# Reviewing a minibinder against L-threonylcarbamoyladenylate synthase

This site on L-threonylcarbamoyladenylate synthase from Entomoplasmataceae mixes leucines with charges of both signs, beside an asparagine-rich loop with exposed backbone. A binder has to cover the hydrocarbon while finding partners for the polar groups it takes away from water. All structures and binding effects here were computed, and however believable, they remain predictions.

Target sequence: MLNSTQISKAILDLKNDEVIILPTDTIYGLSALWNKTNEVKINKLKNATNNKPLIVLISDIKQLDGMHIVENKAKDLLFEKLTTVIFKMNNDSQTIAVRLIEREDIKTIIDEVGPIFSTSVNKHGDKALNKKEELLNFNLNLNVYFDSEVTNTKPSKIYNSITDEWIR

Starting 82-residue minibinder: QEFDPQNASPAERARAYSEDPLRALRAELDAAFDGSPNPSEERAAELWRRYRGFLRYYERQGREVPGTDEIVERFVRVIVGR

Co-folded model of the target and the binder:
């Protein structure tokens, strides 16, 4: 688990609209506050296009209220382990992929700053990085918050509530 | 011979940072947070951007920056409001 100083530094970074690298319940993630400017920053860091939605981590189901999603029973799947749910947004044709964080240290951060993007630490097409030296060298301008006990290398399951099917 | 962040000329500030950037930045942080009134959220955010870059630079060299926990708590008090 991250210590209290690391948690505080991460909160300060995120509130200043910085992109950082955080451990999660699944893999290490490129993380930033949930907004359009930060989505562009993350996609640029990855040499990726904007056509693939980034996962948004929440710490509390009530944080969905600010996301303007179409109400759907599939939101109960957010309480399943390592499960991402894709929702339709009710203010346009867009979708949003959401996962409820389980790690208490990351939950503390999200409780304070609100929902955050999280995506694998890699350039588009490359393997996700998870070793300390690899994460440090991904981009020298990013703060990296290490947890040496993170061993999970598999991404979450994904349910599409619009088509009613599992994607992975 | 102490760097005085509140009264330093641009030349004095540049010299202080050139000679000992850790000491100069710490003096600037102490002046801001020990002052009355406390810094605005905007000023604290600017100081945080400088301090985080400083920490990253030294941490990547394997060097510790003394007093980080205390300084981070001061930033949290202003920016987060705890």
């Amino acid at each position: 688990m991250l210590n209290s100083t690391q948690i505080s530094k991460a909160i300060l970074d995120l509130k200043n609209d910085e992109v950082i690298i955080l451990p999660t319940d699944t893999i290490y993630g490129l993380s930033a506050l949930w907004n359009k400017t930060n989505e562009v920053k993350i996609n640029k860091l990855k040499n990726a296009t904007n056509n693939k939605p980034l996962i948004v981590l929440i710490s509390d189901i009530k944080q969905l209220d600010g996301m303007h999603i179409v109400e759907n029973k599939a939101k109960d799947l957010l309480f399943e382990k390592l499960t991402t749910v894709i929702f339709k947004m009710n203010n346009d044709s867009q979708t949003i992929a959401v996962r409820l964080i389980e790690r208490e240290d990351i939950k503390t951060i999200i409780d304070e700053v609100g929902p955050i993007f999280s995506t694998s630490v890699n350039k588009h097409g490359d393997k996700a990085l998870n070793k300390k030296e690899e994460l440090l060298n991904f981009n020298l301008n990013l703060n990296v918050y290490f947890d040496s006990e993170v061993t999970n290398t598999k991404p979450s399951k994904i349910y599409n509530s619009i088509t009613d099917e599992w994607i992975r | 011979q102490e760097f005085d962040p509140q009264n330093a000329s641009p030349a004095e500030r540049a010299r202080a940072y050139s000679e000992d950037p850790l000491r100069a930045l710490r003096a600037e942080l102490d002046a801001a947070f020990d002052g009355s009134p406390n810094p605005s959220e905007e000023r604290a955010a600017e100081l945080w951007r400088r301090y985080r870059g400083f920490l990253r630079y030294y941490e990547r060299q394997g060097r510790e920056v003394p007093g980080t926990d205390e300084i981070v708590e001061r930033f949290v008090r202003v920016i987060v409001g705890r």

The binder began with helices 3 and 4 against the site. Its Trp48, Phe75, Val76 and Ile79 gathered around target Leu12, while its Arg56 and Arg60 reached the target's stretch from Leu136 to Asn143. Each trial edited the reference, meaning the best design up to that point.

## 1. L55W + V76F

L55W + V76F left predicted binding about the same, and the reference was kept. On binder helix 3, Trp55 only grazed target Lys9, as leucine had. On helix 4, Phe76 exchanged valine's contact with target Leu12 for packing on Ser8 and Ile11. Binder Trp48 gained packing on target Asp13 and Asn16, while binder Asp69 stopped packing on target Thr5. The extra bulk seemed to redistribute contacts without net benefit.

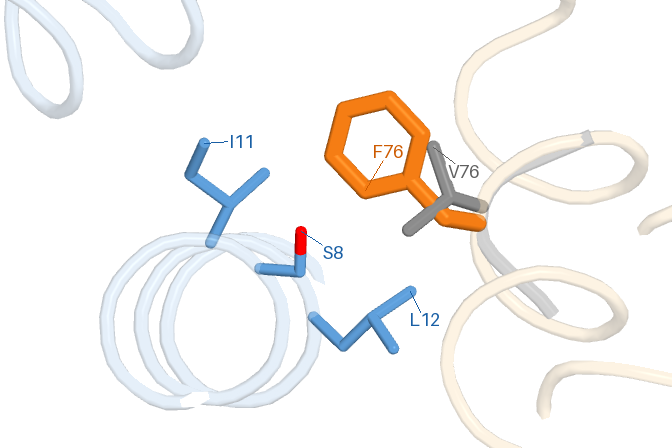
V76F beside Ser8, Ile11 and Leu12, with the old side chain gray, the new one orange and target residues blue. Each close-up shows one of several predicted models, with close polar atoms joined by dashes; the text goes by what most predictions agree on, which may be fewer bonds.

## 2. R49F + E59K

R49F + E59K was predicted to weaken binding greatly and was discarded. The variant could not be placed reliably on the target. Both positions lay on binder helix 3, where Arg49 had brushed target Asn16 and Glu18, and Glu59 had formed a salt bridge with target Lys9. Putting lysine opposite lysine could have turned attraction into repulsion, though the phenylalanine may also have contributed.

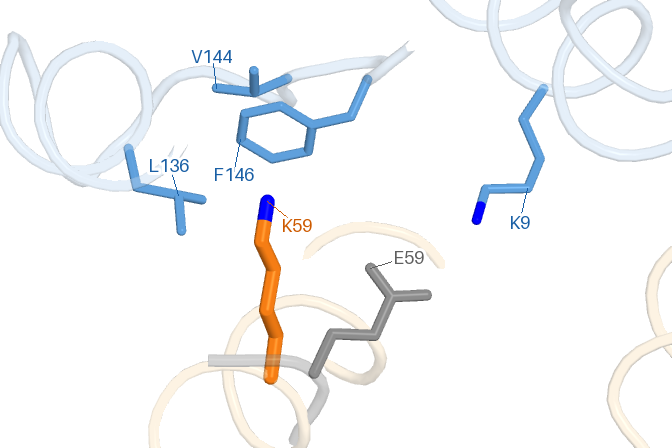
E59K, overlaid on the earlier pose, with target Lys9, Leu136, Val144 and Phe146.

## 3. R82A

With R82A, computed binding went down sharply, so the arginine stayed. This last residue of the binder had formed a salt bridge with target Glu112, whereas alanine made no lasting contact. Farther away, binder Arg60 lost its packing on target Leu136 and its hydrogen bonds to the Leu136 and Leu142 backbone. The terminal charge pair may therefore have helped seat the whole binder.

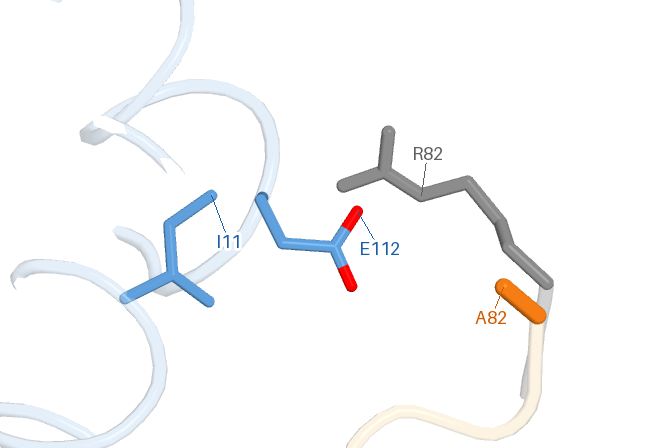
R82A with target Ile11 and Glu112.

## 4. R49K

Predicted binding was stronger with R49K, which became the reference. Like arginine, lysine on binder helix 3 made only glancing contact with target Asn16 and Glu18, keeping a positive charge near the acid. Binder Arg56 gained packing on target Asn143, and binder Arg52 lost packing on target Asp13. These small shifts did not clearly explain the gain.

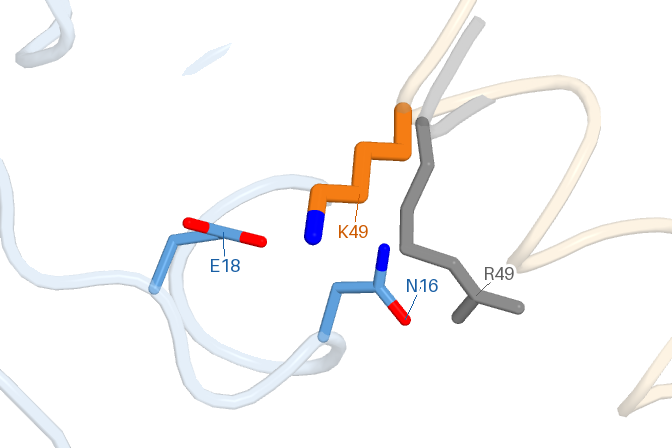
R49K near target Asn16 and Glu18.

## 5. R60Y

R60Y lowered predicted affinity and was not kept. From binder helix 3, Arg60 had hydrogen-bonded to the backbone of target Leu136 and Leu142 and packed on Leu136 and Leu140. Tyrosine retained only the Leu140 packing. Binder Arg56 took over those backbone bonds but gave up its Asn141 packing and Asn143 hydrogen bond, and binder Ala45 lost its backbone bond to target Asn16. Arginine's several hydrogen-bond donors probably suited the loop's carbonyls better than tyrosine's lone hydroxyl.

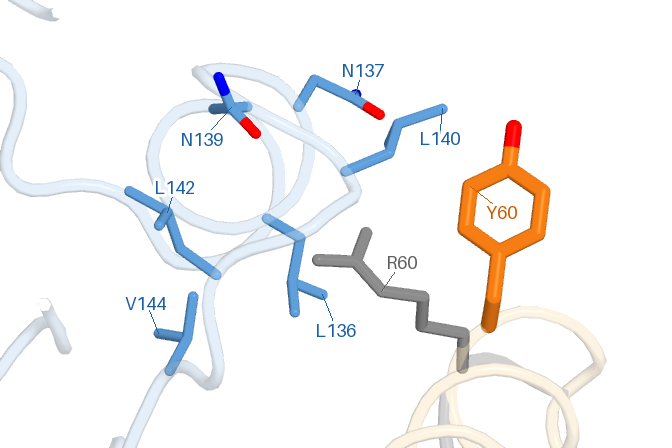
R60Y with target Leu136, Asn137, Asn139, Leu140, Leu142 and Val144.

## 6. A45N + V72Y

Computed binding fell steeply for A45N + V72Y, and the pair was dropped. No dependable bound arrangement emerged. The backbone of Ala45, on binder helix 3, had hydrogen-bonded to target Asn16, while Val72 on helix 4 had packed against target Ser8 and Lys9. Tyrosine may have crowded the target helix, or asparagine, a poorer helix former than alanine, may have unsettled the binder.

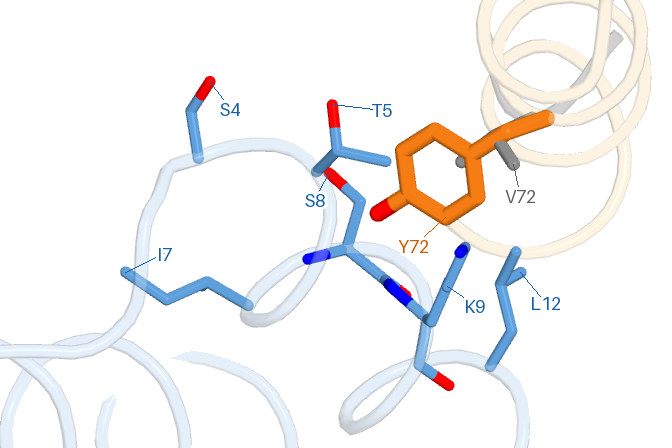
V72Y, superimposed on the earlier pose, with target Ser4, Thr5, Ile7, Ser8, Lys9 and Leu12.

## 7. R52I + D69E

R52I + D69E gave much weaker predicted binding and was set aside. Its position on the target was uncertain. In the reference, Arg52 on binder helix 3 had formed a salt bridge with target Asp13, packed on Asn143 and hydrogen-bonded to Tyr145, despite lying near the like-charged Lys9. Isoleucine could supply neither polar interaction. On helix 4, the longer glutamate might also have disrupted Asp69's hydrogen bond to target Thr5, so the cost could not be assigned to one edit.

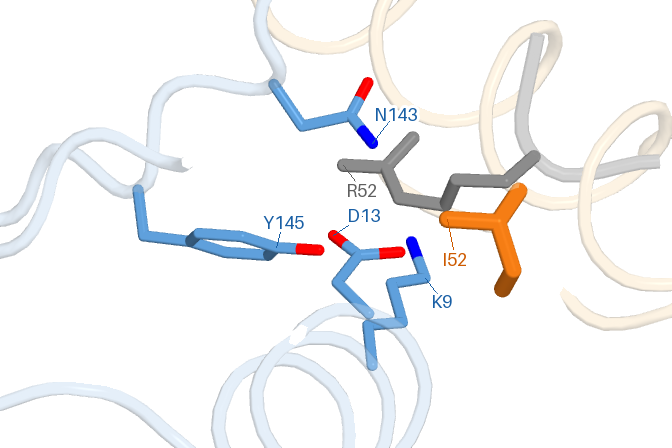
R52I, placed on the earlier pose, with target Lys9, Asp13, Asn143 and Tyr145.

## 8. I79T

I79T alone was predicted to weaken binding severely, and isoleucine was retained. On binder helix 4, Ile79 had packed against target Leu12 and Lys15; with threonine, the model found no convincing complex. Threonine is branched like isoleucine but shorter and polar, so it probably covered the leucine and the lysine's hydrocarbon stem poorly.

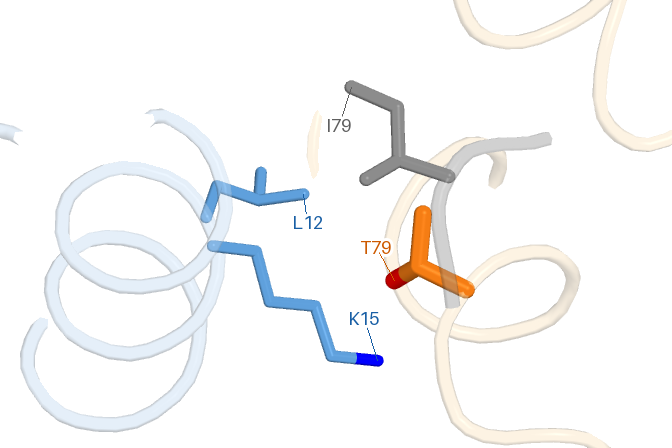
I79T with target Leu12 and Lys15.

## 9. R56L + I79L

Predicted affinity was far lower for R56L + I79L, leaving the reference unchanged. Binder Arg56 had hydrogen-bonded to target Asn143 and the Leu140 backbone, and packed on Asn141 and Asn143. Leucine kept only the Asn141 packing. Binder Leu79 still touched target Leu12 but no longer Lys15. Either the missing hydrogen bonds or the altered branching could have been costly.

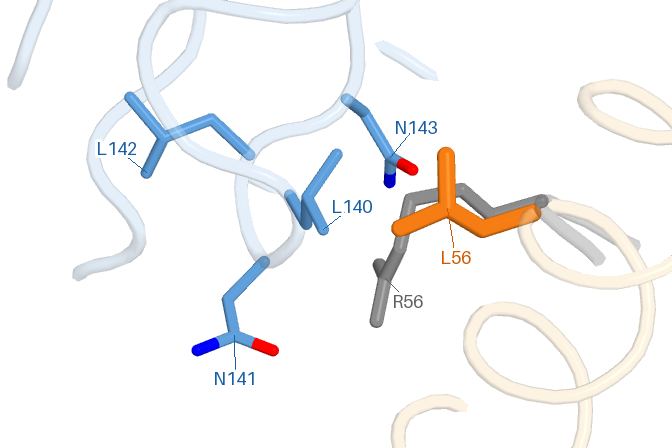
R56L with target Leu140, Asn141, Leu142 and Asn143.

## 10. A45E + I79V

A45E + I79V also sent computed binding far down and was not carried forward. The binding geometry could not be established with confidence. Valine shortened the binder side chain that had spanned target Leu12 and Lys15, and glutamate added a negative charge near target Asn16, not far from Glu18. Poorer coverage would fit the threonine result at position 79, but the glutamate's share was unknown.

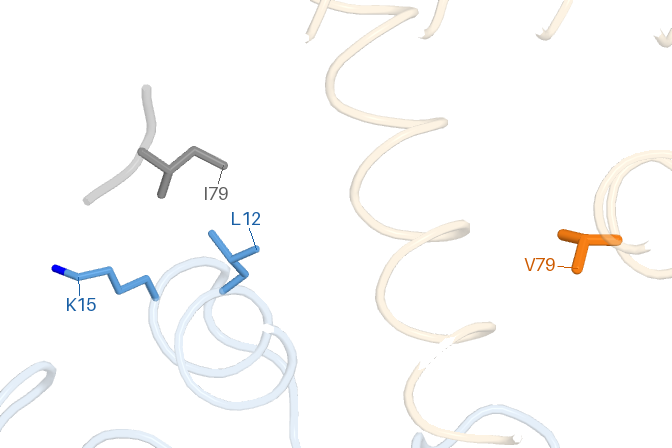
I79V, overlaid on the earlier pose, with target Leu12 and Lys15.

## 11. K49Q + E59D

For K49Q + E59D, predicted binding was much weaker, and the reference stood. No trustworthy docking resulted. Glutamine removed the binder's positive charge near target Glu18, while aspartate kept the negative charge facing target Lys9 on a shorter arm. That salt bridge may have needed glutamate's reach. However, as in trial 2, positions 49 and 59 changed together and their effects could not be separated.

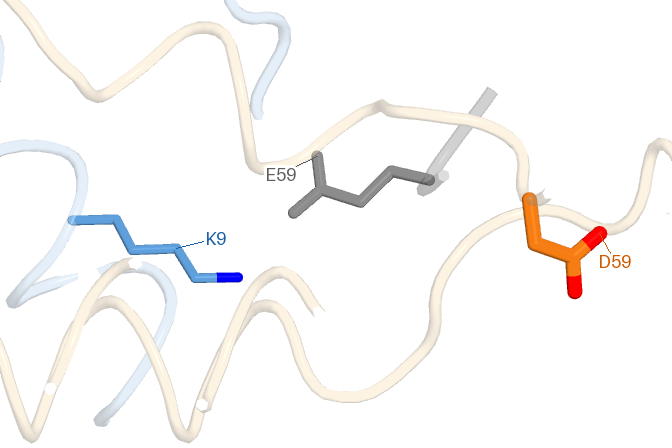
E59D, superimposed on the earlier pose, with target Lys9.

## 12. A45R + V65P

A45R + V65P was predicted to strengthen binding, and both edits entered the reference. Binder Arg45 kept alanine's backbone hydrogen bond to target Asn16, added bonds to Asn16 and the Lys15 backbone, and packed on both residues. Its long side chain appeared well suited to the polar end of this target helix. Position 65, in a binder loop, had no persistent target contact before or after, although proline might have helped by stiffening that loop.

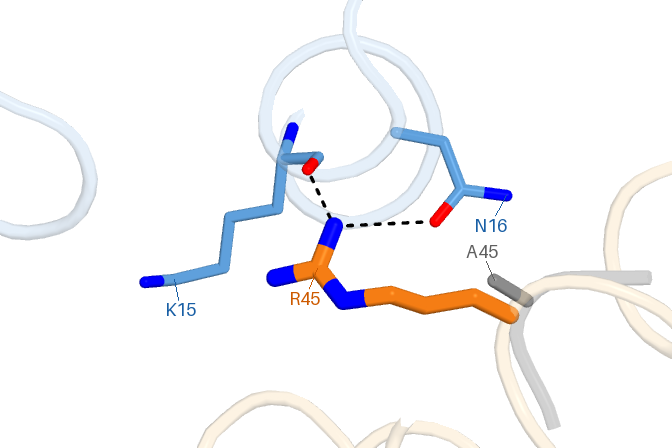
A45R with target Lys15 and Asn16.

## 13. R56M + V76I

Computed binding went down with R56M + V76I, and neither edit was adopted. Binder Met56 packed along target Asn141, Leu142 and Asn143 but lacked arginine's hydrogen bond to Asn143. Binder Ile76 kept the contact with target Leu12 and added Ser8. Meanwhile, binder Arg52 gained a salt bridge to target Glu18 while losing Asn143 and Tyr145. Broader packing apparently failed to repay the lost hydrogen bonds, though the isoleucine's own effect was unresolved.

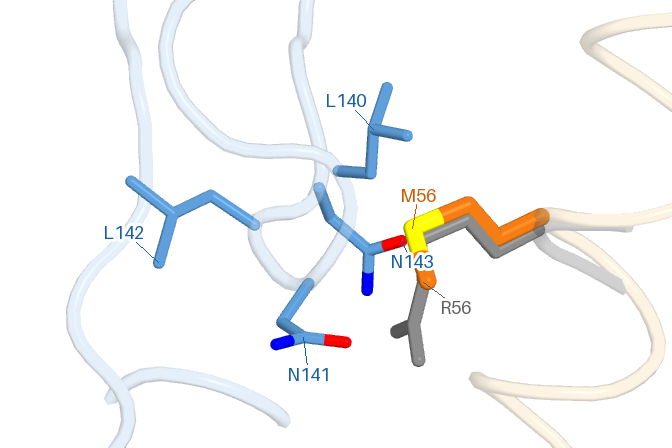
R56M with target Leu140, Asn141, Leu142 and Asn143.

## 14. R45T

R45T caused a large drop in predicted affinity, so Arg45 remained. The variant had no well-defined placement. Threonine was probably too short to reproduce arginine's hydrogen bonds and packing at target Lys15 and Asn16. Since the even smaller alanine had been tolerated earlier, threonine's branching may also have strained binder helix 3.

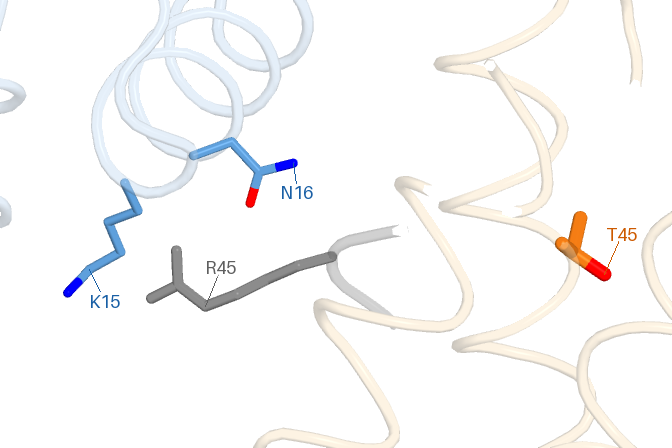
R45T, placed on the earlier pose, with target Lys15 and Asn16.

## 15. R56W

R56W was predicted to weaken binding substantially and was rejected. Binder Trp56 packed on target Leu140 and hydrogen-bonded to its backbone, but abandoned arginine's contacts with Asn141 and Asn143. Binder Arg52 also lost its bond to target Tyr145, and binder Arg60 its packing on target Leu136 and Leu140. The rigid ring may have disturbed its neighbours, and like leucine and methionine here, it made no hydrogen bond to Asn143.

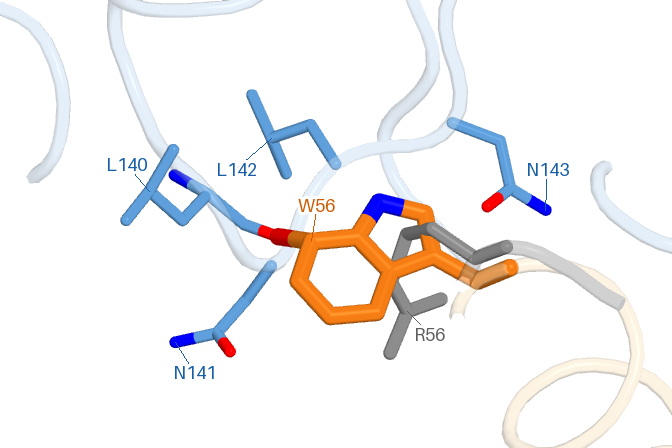
R56W with target Leu140, Asn141, Leu142 and Asn143.

## 16. P5A + D69N

Predicted affinity was higher with P5A + D69N, which became the reference. In the binder's N-terminal loop, Pro5 had made no sustained contact, whereas the Ala5 backbone hydrogen-bonded to target Asn141. Binder Asp4 also bonded to Asn141, and binder Gln6 packed on target Asn139 and bonded to the Leu140 backbone. On helix 4, Asn69 kept aspartate's hydrogen bond to target Thr5 but not its packing. Removing proline frees a backbone NH and relaxes the chain, which plausibly let the loop engage, although neither edit was tested alone.

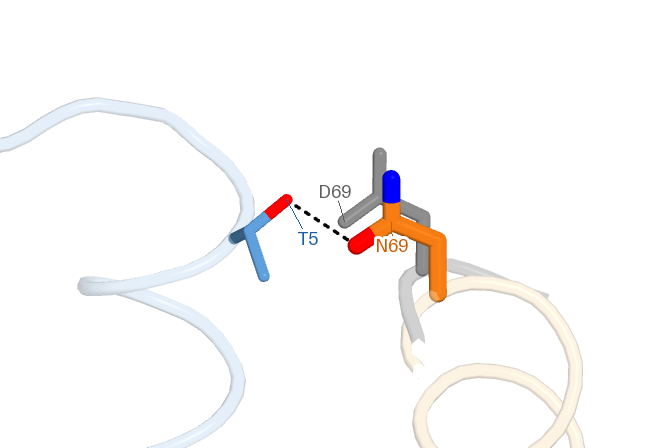
D69N with target Thr5.

## The resulting design

The best design overall carried P5A + A45R + R49K + V65P + D69N. Its predicted binding was far stronger than the start's, and its interface was modelled with confidence.

Final sequence: QEFDAQNASPAERARAYSEDPLRALRAELDAAFDGSPNPSEERARELWKRYRGFLRYYERQGREPPGTNEIVERFVRVIVGR

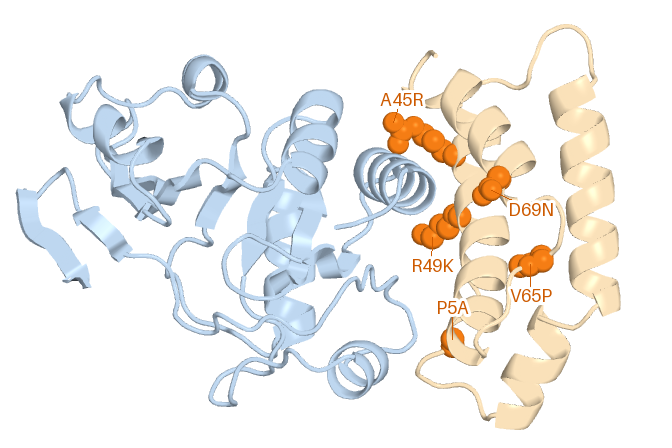
The whole final complex, with the target pale blue, the binder pale orange and side chains that differ from the start as orange spheres.

## What this target wants from a binder

The predictions favored a hydrophobic centre surrounded by long polar side chains. Binder Trp48, Phe75, Val76 and Ile79 covered target Leu12, with Ile79 also reaching Lys15. Single edits most directly supported isoleucine at 79 and arginine at four binder positions: 45 for target Lys15 and Asn16, 56 for Asn141 and Asn143, 60 for the Leu136 and Leu142 backbone, and 82 for Glu112.

Lysine was preferred to arginine at binder position 49, and in the final model both Lys49 and Arg52 formed salt bridges with target Glu18. Paired edits gave less direct support for glutamate at 59 facing target Lys9, a compact side chain at 72, and a proline-free position 5 that let the N-terminal loop meet target Asn141.

The predictions argued against replacing the loop-binding arginines with aliphatic or aromatic residues, placing threonine at 45 or 79, and removing the terminal salt bridge. Added bulk at 55 and 76 brought no computed benefit.